A tryptophan sits on one of the strands of the target, a YdhR family protein from Brenneria, at a site that also takes in nearby helices and loops. The binder is a nanobody of 118 residues.

Target sequence: MAYLLQVTYRPSARQLGSTRAETFQLAQKINKIDGLIAKIWMSDPQAGLRGGTYLFDDRAHAEAWRDEVMRARTEEGATDMQAHIFEVLDDFTALTWNTPRSWVK

Starting nanobody: QVKLEESGGGLVQAGGSLRLSCAASGRTLSLADAGWFRQTPGKERELVAAIELETGDTHYADSVKGRFTISRDNAKSTVYLQMNSLKPEDTAVYYCAAQENGWYFEYWGPGTQVTVSS

A model of the two together, with the target as the first chain:
Amino acid sequence: MAYLLQVTYRPSARQLGSTRAETFQLAQKINKIDGLIAKIWMSDPQAGLRGGTYLFDDRAHAEAWRDEVMRARTEEGATDMQAHIFEVLDDFTALTWNTPRSWVK
Amino acid sequence: QVKLEESGGGLVQAGGSLRLSCAASGRTLSLADAGWFRQTPGKERELVAAIELETGDTHYADSVKGRFTISRDNAKSTVYLQMNSLKPEDTAVYYCAAQENGWYFEYWGPGTQVTVSS
């Protein structure tokens, strides 16, 4: 059974000053997190929000990352941090899983 | 796509002022933030100032607070950096940058040299 961690926050000005290379380095570190299956990187700049939706192989890994990301983003100055963990309904999720065409180029 | 181009750089005496302009062209309505970065040889590019284009909210590096002012004119798709009380340590290439993705600045100008002499 997979678990989904959804994290949203208002980024700080320091976070918004990131370069592509710094963001790529962050993505490389995130890709090495124990139990991570995927991260969907999310942004609504008009609303001043960003975050990630993470898929994990078990709840303990999702909880460990929730605690670390809440700490890390807060230390970077983010506000309005929200985090929620959901059980994934595997059968319906698998049935409705499609890769965006723009990702295969 | 978005293209950015800086103007207004040059040589100025310490204590003087310069105003940099950044003109954006292309799909500019999708932009969320704009900013100015600077880089000296051998050092990493650093954020100088940023502005949220919708709200006008601003942010400044500590080293320039009170001396530099970022502003925008959304009708002209232009962002400005007013630099007052310039110091020799402000000498750098200044880059205009913009983002639409909310994670990193994706669009960059070619840069303009600012040189502050003693």

Residues are numbered sequentially along each chain, not by an antibody scheme. All structures and outcomes here are inferred from computed predictions, and none is measured.

## Round 1: position 101

Were the binder to carry aspartate in place of Asn101, how would it fare against the starting design? Likely far worse, the prediction says.

This CDR3 asparagine hydrogen-bonds through its backbone to the target's Ser43. Aspartate could in principle do the same, yet the variant cannot be placed reliably on the target. The added negative charge may be the trouble, though the contacts do not show why.

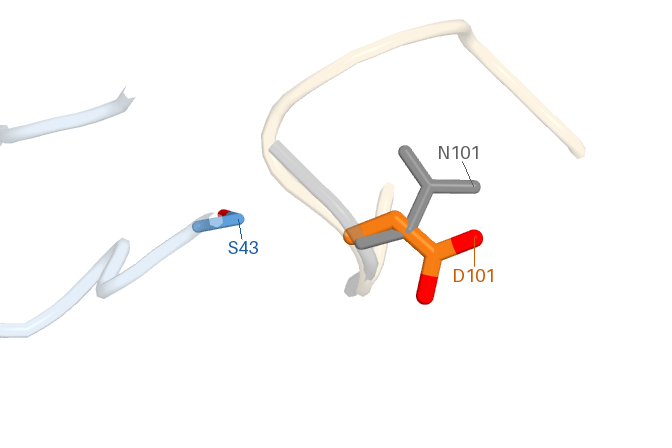
Aspartate in place of Asn101 near the target's Ser43, with the old side chain gray, the new one orange and target residues blue. Dashes in these pictures mark polar contacts in a single prediction; the text follows the consensus of the predictions, so the two can differ.

## Round 2: positions 54, 101 and 104

Are alanine in place of Glu54, aspartate in place of Asn101 and phenylalanine in place of Tyr104 together expected to raise or lower affinity? They are expected to lower it sharply.

Glu54, in CDR2, only grazes the target's Gln46, while Tyr104, in CDR3, lies against the target's Thr19, Arg20 and Thr23. No dependable binding arrangement emerges. Since Asp101 does badly alone, this says little about the other two edits.

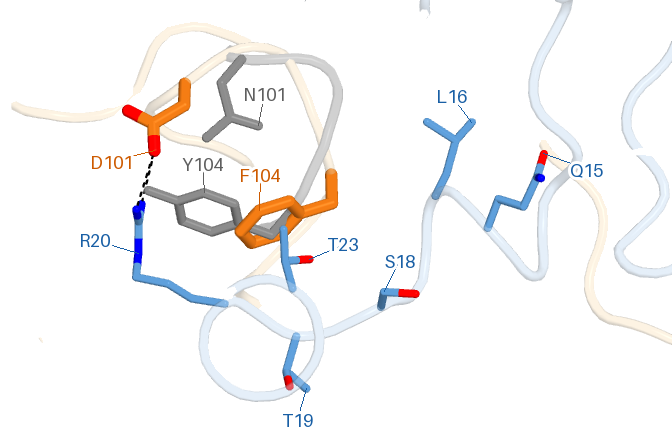
Phenylalanine in place of Tyr104 and aspartate in place of Asn101, with target residues including Thr19, Arg20 and Thr23.

## Round 3: position 102

Does the variant with serine in place of Gly102 retain less affinity than the best design so far? Yes, it is predicted to retain less.

The backbone of this CDR3 glycine hydrogen-bonds to the target's Arg50. With serine, the binder's placement becomes uncertain. Glycine needs little room and allows unusual backbone angles, and the loop may depend on either property.

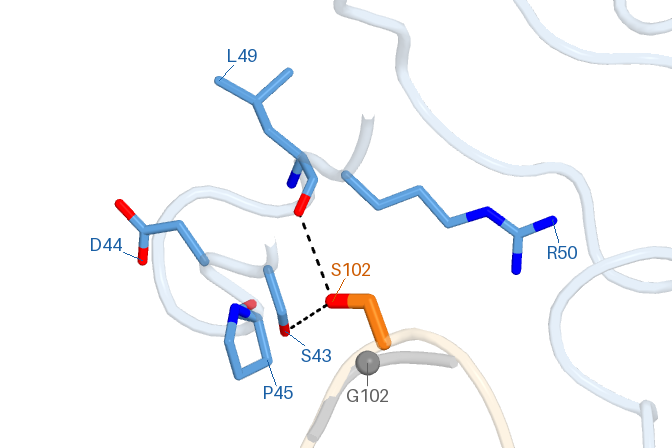
Serine in place of Gly102, with target residues including Ser43, Leu49 and Arg50.

## Round 4: position 104

Does methionine in place of Tyr104 leave affinity intact? No, predicted affinity drops.

The tyrosine ring covers the target's Thr19, Arg20 and Thr23, whereas the methionine variant finds no convincing fit. Methionine is hydrophobic but narrow and flexible, so it may be a poor substitute for a flat, rigid ring.

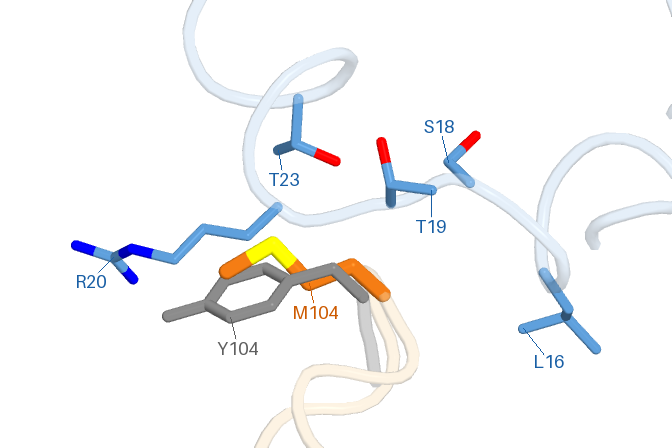
Methionine in place of Tyr104, with target residues including Thr19, Arg20 and Thr23.

## Round 5: positions 32, 103 and 104

Should glutamine in place of Ala32, isoleucine in place of Trp103 and glutamine in place of Tyr104 count as a downgrade? Yes, a large one in the prediction.

Ala32, in CDR1, touches the target's Pro45. Trp103, in CDR3, rests against the target's Trp41, Arg50 and Gly51 and hydrogen-bonds to the backbone of its Met42. The variant has no trustworthy placement. Losing neighboring aromatic rings is a plausible cause, but the edits cannot be judged separately.

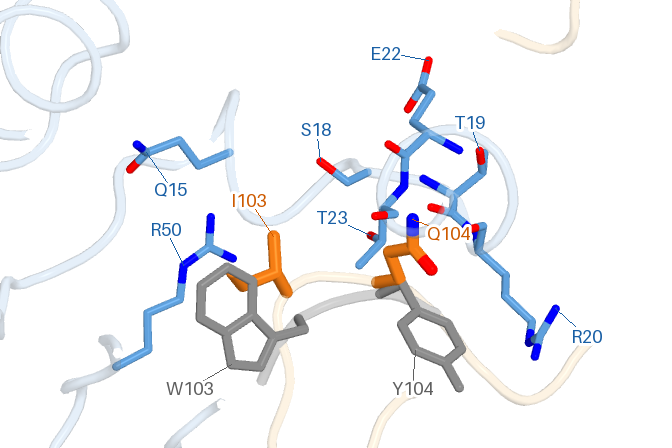
Isoleucine in place of Trp103 and glutamine in place of Tyr104, laid onto the earlier design's pose, with target residues including Thr19, Arg20, Thr23 and Arg50.

## Round 6: positions 31, 104 and 105

How would a binder with valine in place of Leu31, arginine in place of Tyr104 and asparagine in place of Phe105 compare with the best design so far? It is predicted to do far worse.

Leu31, in CDR1, merely brushes the target's Gln46. Phe105, in CDR3, lies on the target's Leu16 and Gly17 and pairs backbone to backbone with its Ser18. How the variant would sit is unresolved. Trading rings for polar groups may strip away nonpolar contact, though no single edit can be blamed.

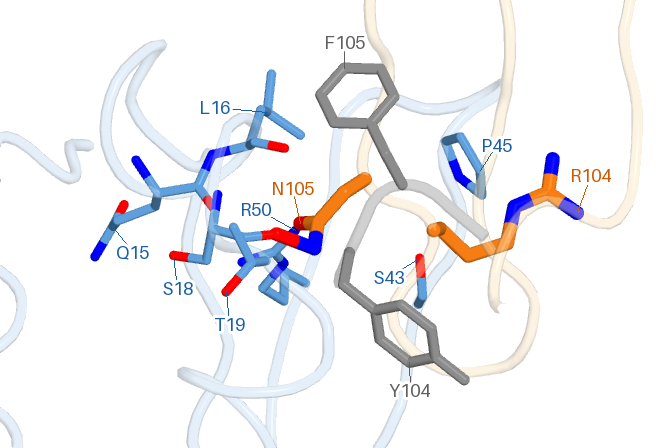
Asparagine in place of Phe105 and arginine in place of Tyr104, with target residues including Leu16, Ser18 and Thr19.

## Round 7: position 52

Is phenylalanine in place of Glu52 expected to strengthen or weaken binding? It is expected to strengthen it.

This CDR2 glutamate has no lasting contact, but the ring nestles against the target's Pro11, Ser12, Ala13 and Leu16. That largely nonpolar patch probably suits it better than a charge. The binder's Asp33, His59 and Trp108 also reach the target's Leu16, Arg14 and Thr19, respectively, while Ala32 leaves the target's Pro45. Phe52 is carried forward.

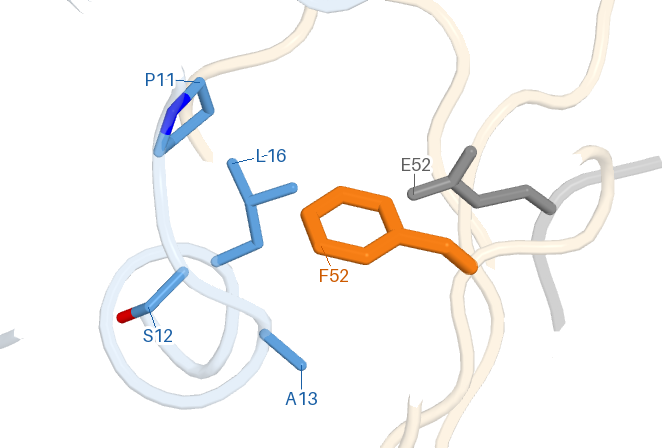
Phenylalanine in place of Glu52, with the target's Pro11, Ser12, Ala13 and Leu16.

## Round 8: position 104

With asparagine in place of Tyr104, does the binder hold less affinity than the best design so far? Yes, less, by prediction.

Asparagine still meets the target's Thr19, Arg20 and Thr23, but a small amide presumably covers them less well than a ring. The binder's Ala32 regains the target's Pro45, while Phe52 slips off the target's Ser12 and Ala13, and Asp33 off its Leu16.

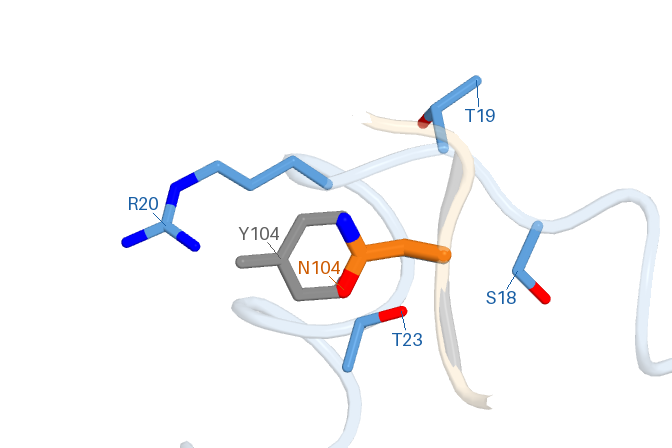
Asparagine in place of Tyr104, with the target's Ser18, Thr19, Arg20 and Thr23.

## Round 9: position 52

Does affinity survive serine in place of Phe52 undiminished? No, it is predicted to fall.

Serine keeps no steady hold on the patch from the target's Pro11 to Leu16, and the binder's Trp108 loses the target's Thr19. Serine is uncharged too, so the gain in round 7 probably comes from adding nonpolar bulk rather than just removing a charge.

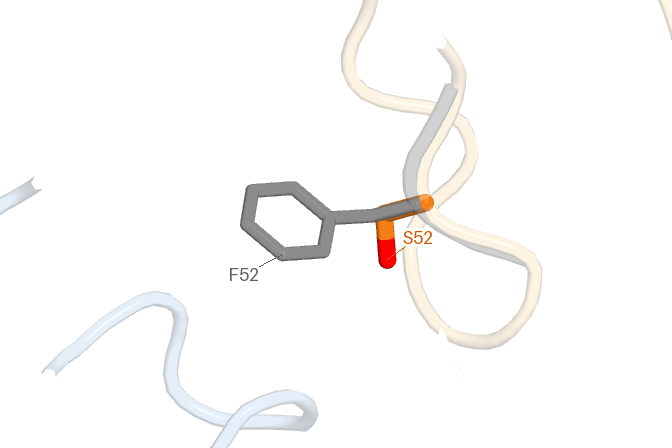
Serine in place of Phe52, with the old binder laid onto the new pose and no target residue close enough to draw.

## Round 10: position 54

Is arginine in place of Glu54 a downgrade from the best design so far? No, it is a predicted upgrade.

Where glutamate skims the target's Gln46, arginine lies against it and hydrogen-bonds to both its side chain and its backbone. The binder's Ser30 adds a backbone hydrogen bond to the same glutamine. Arginine's reach and hydrogen-bond donors plausibly explain the gain, and Arg54 joins Phe52 in the design.

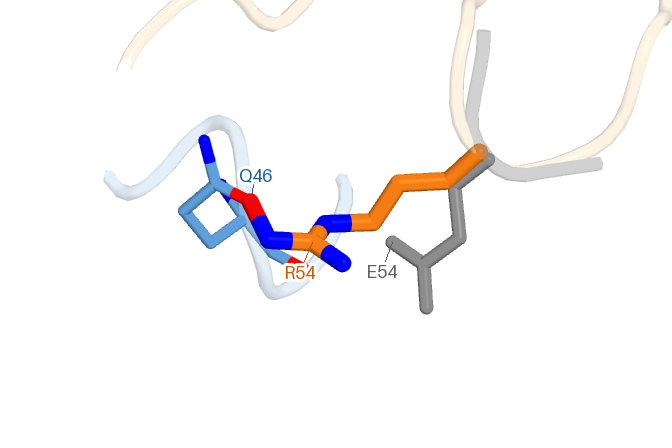
Arginine in place of Glu54, with the target's Gln46.

## Round 11: position 102

Were the binder to carry lysine in place of Gly102, how would it fare? Far worse than the best design so far, according to the model.

The binder shifts on the target. Lysine touches the target's Pro45, and its backbone bonds to the target's Ser43 instead of Arg50, which the binder's Trp103 picks up. Among other changes, the binder's Ser30 loses the target's Gln46 and Asp33 its Leu16. As with serine, a side chain here seems to disturb the fit.

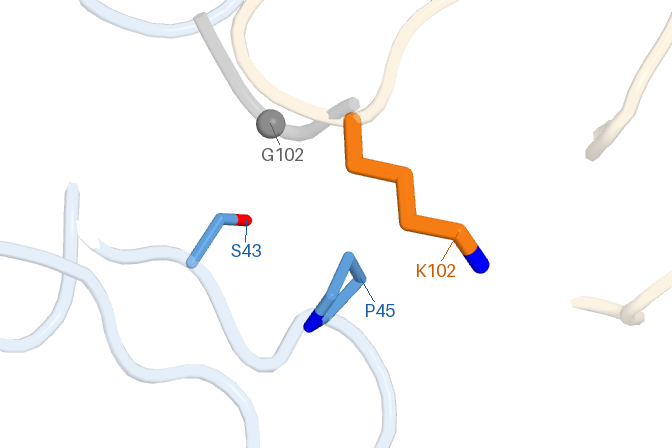
Lysine in place of Gly102, with the target's Ser43 and Pro45.

## Round 12: positions 52, 54 and 102

Should glutamate in place of Phe52, aspartate in place of Arg54 and serine in place of Gly102 enhance or reduce affinity? A large reduction is expected.

Glu52 leaves the nonpolar patch and only skirts the target's Pro45, Gln46 and Gly48. Asp54 keeps a hydrogen bond to the target's Gln46 but loses arginine's other contacts. Ser102 hydrogen-bonds to the target's Ser43, Leu49 and Arg50, yet these bonds do not rescue the combination. Each edit may contribute to the loss.

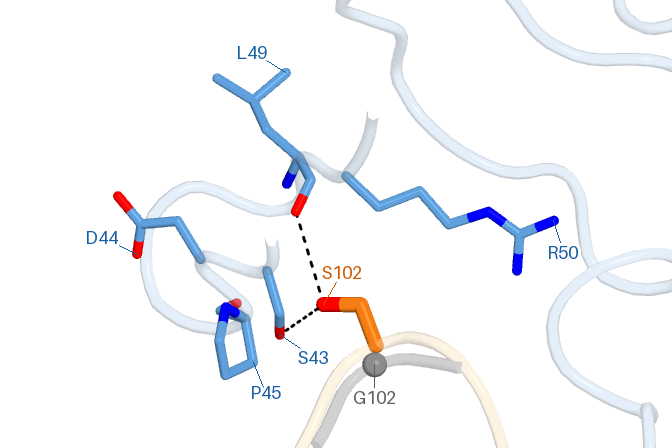
Serine in place of Gly102, with target residues including Ser43, Leu49 and Arg50.

## Round 13: position 103

Does the variant with aspartate in place of Trp103 keep less affinity than the best design so far? Yes, far less is predicted.

The tryptophan lies against the target's Trp41, Arg50 and Gly51 and bonds to its Met42 backbone, with a backbone bond to its Thr23 as well by now. Aspartate offers neither the broad ring nor its NH donor, and no credible complex emerges. The tryptophan appears to be an anchor.

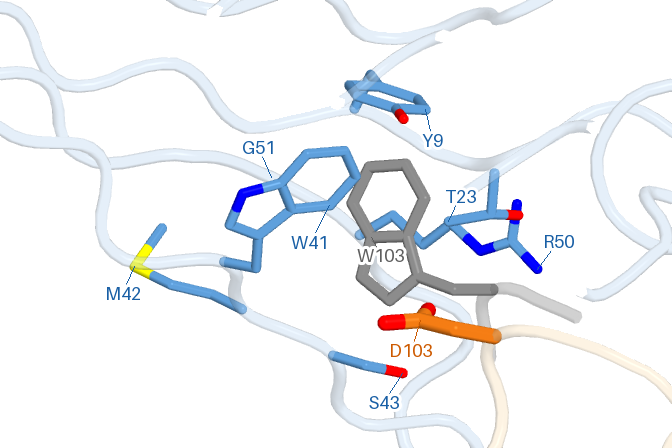
Aspartate in place of Trp103, with target residues including Trp41, Met42, Arg50 and Gly51.

## Round 14: position 32

Does lysine in place of Ala32 preserve affinity? No, modelled affinity drops steeply.

Alanine touches the target's Pro45 again in the best design so far, and so does lysine. The binder's Leu47 and Phe52 gain contacts, but its Ser30, Asp33 and Phe37 lose the target's Gln46, Leu16 and Thr19, respectively. A long, charged side chain may unsettle the surrounding fit.

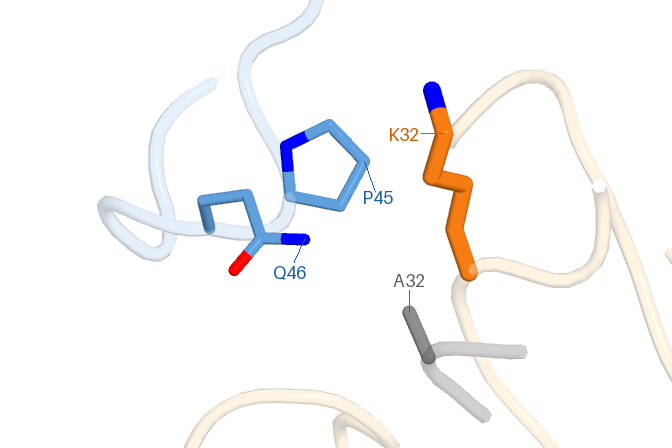
Lysine in place of Ala32, with the target's Pro45 and Gln46.

## Round 15: positions 33, 52 and 104

Do tyrosine in place of Asp33, leucine in place of Phe52 and phenylalanine in place of Tyr104 amount to a downgrade? No, the prediction is a large upgrade.

Tyr33, in CDR1, meets the target's Leu16 with a ring instead of a charge, probably a better match. Leu52 sits against the target's Gly48, away from phenylalanine's patch. Phe104 keeps the target's Thr19 and Arg20 but not its Thr23.

The binder's framework Leu47 now reaches the target's Ala13 and Leu16, and the backbone of the binder's Leu31 bonds to the target's Gln46, while Phe37, Ala50 and His59 of the binder give up some contact. The credit cannot be divided, and all three edits are carried forward.

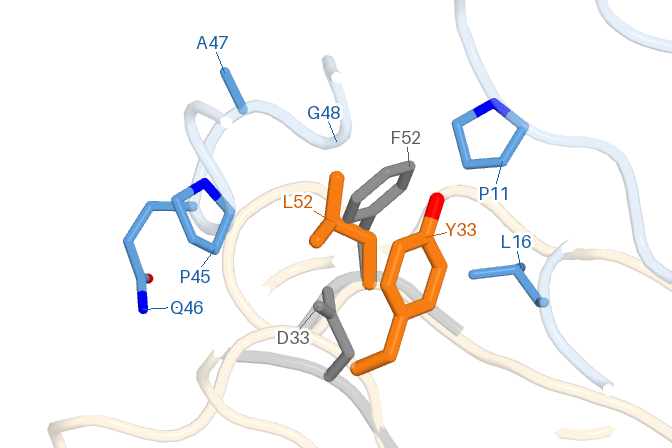
Leucine in place of Phe52 and tyrosine in place of Asp33, with the old binder laid onto the new pose and target residues including Leu16 and Gly48.

## Round 16: positions 30, 31 and 33

With lysine in place of Ser30, methionine in place of Leu31 and leucine in place of Tyr33, how would the binder compare with the best design so far? Its predicted binding is far worse.

The backbone hydrogen bonds from positions 30 and 31 to the target's Gln46 give way to glancing contact. Leu33 still meets the target's Leu16, but the binder's Leu47 and His59 lose it, and Leu52 leaves the target's Gly48. New CDR3 contacts do not compensate. CDR1 may be seated less well, though no edit is isolated.

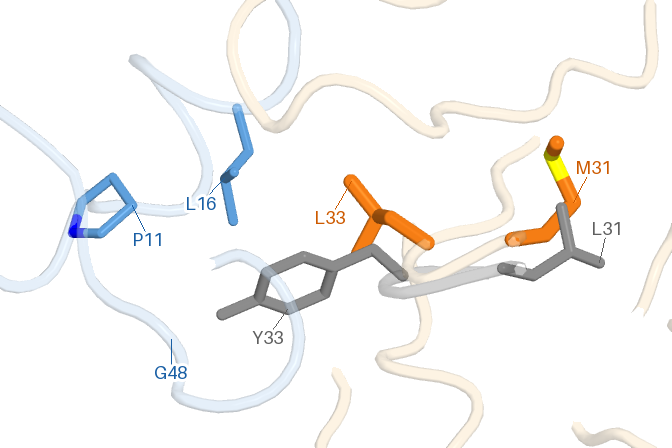
Leucine in place of Tyr33 and methionine in place of Leu31, with the target's Pro11, Leu16 and Gly48.

## What does this target want from a binder?

The best design overall comes from round 15 and differs from the start by Tyr33, Leu52, Arg54 and Phe104. It is predicted to bind far better, with a confidently modelled interface.

Final nanobody: QVKLEESGGGLVQAGGSLRLSCAASGRTLSLAYAGWFRQTPGKERELVAAILLRTGDTHYADSVKGRFTISRDNAKSTVYLQMNSLKPEDTAVYYCAAQENGWFFEYWGPGTQVTVSS

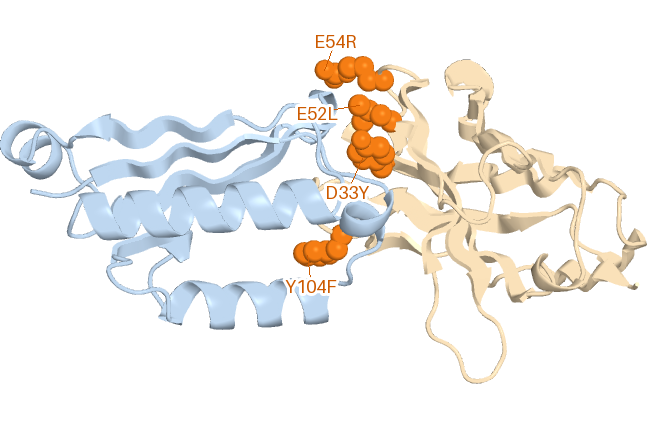
The whole final complex, target pale blue and binder pale orange, with side chains that differ from the start as orange spheres.

In CDR3, the predictions favor keeping Asn101 and Gly102, whose backbones bond to the target's Ser43 and Arg50, and Trp103 against the target's Trp41. They favor an aromatic ring at 104, over the target's Thr19 and Arg20.

Around the target's Leu16, they favor large, uncharged side chains: Tyr33, Leu47 and Phe105 in the final design, though none is tested alone. Position 52 does best with a hydrophobic residue. Near the target's Pro45 and Gln46, they favor a small Ala32, arginine at 54, and Ser30 and Leu31 with their backbone hydrogen bonds. Arg54 stays against that glutamine in the final model, though without its earlier hydrogen bonds.

The predictions disfavor aspartate at 101 or 103, serine or lysine at 102, lysine at 32, glutamate or serine at 52, and giving up the ring at 104.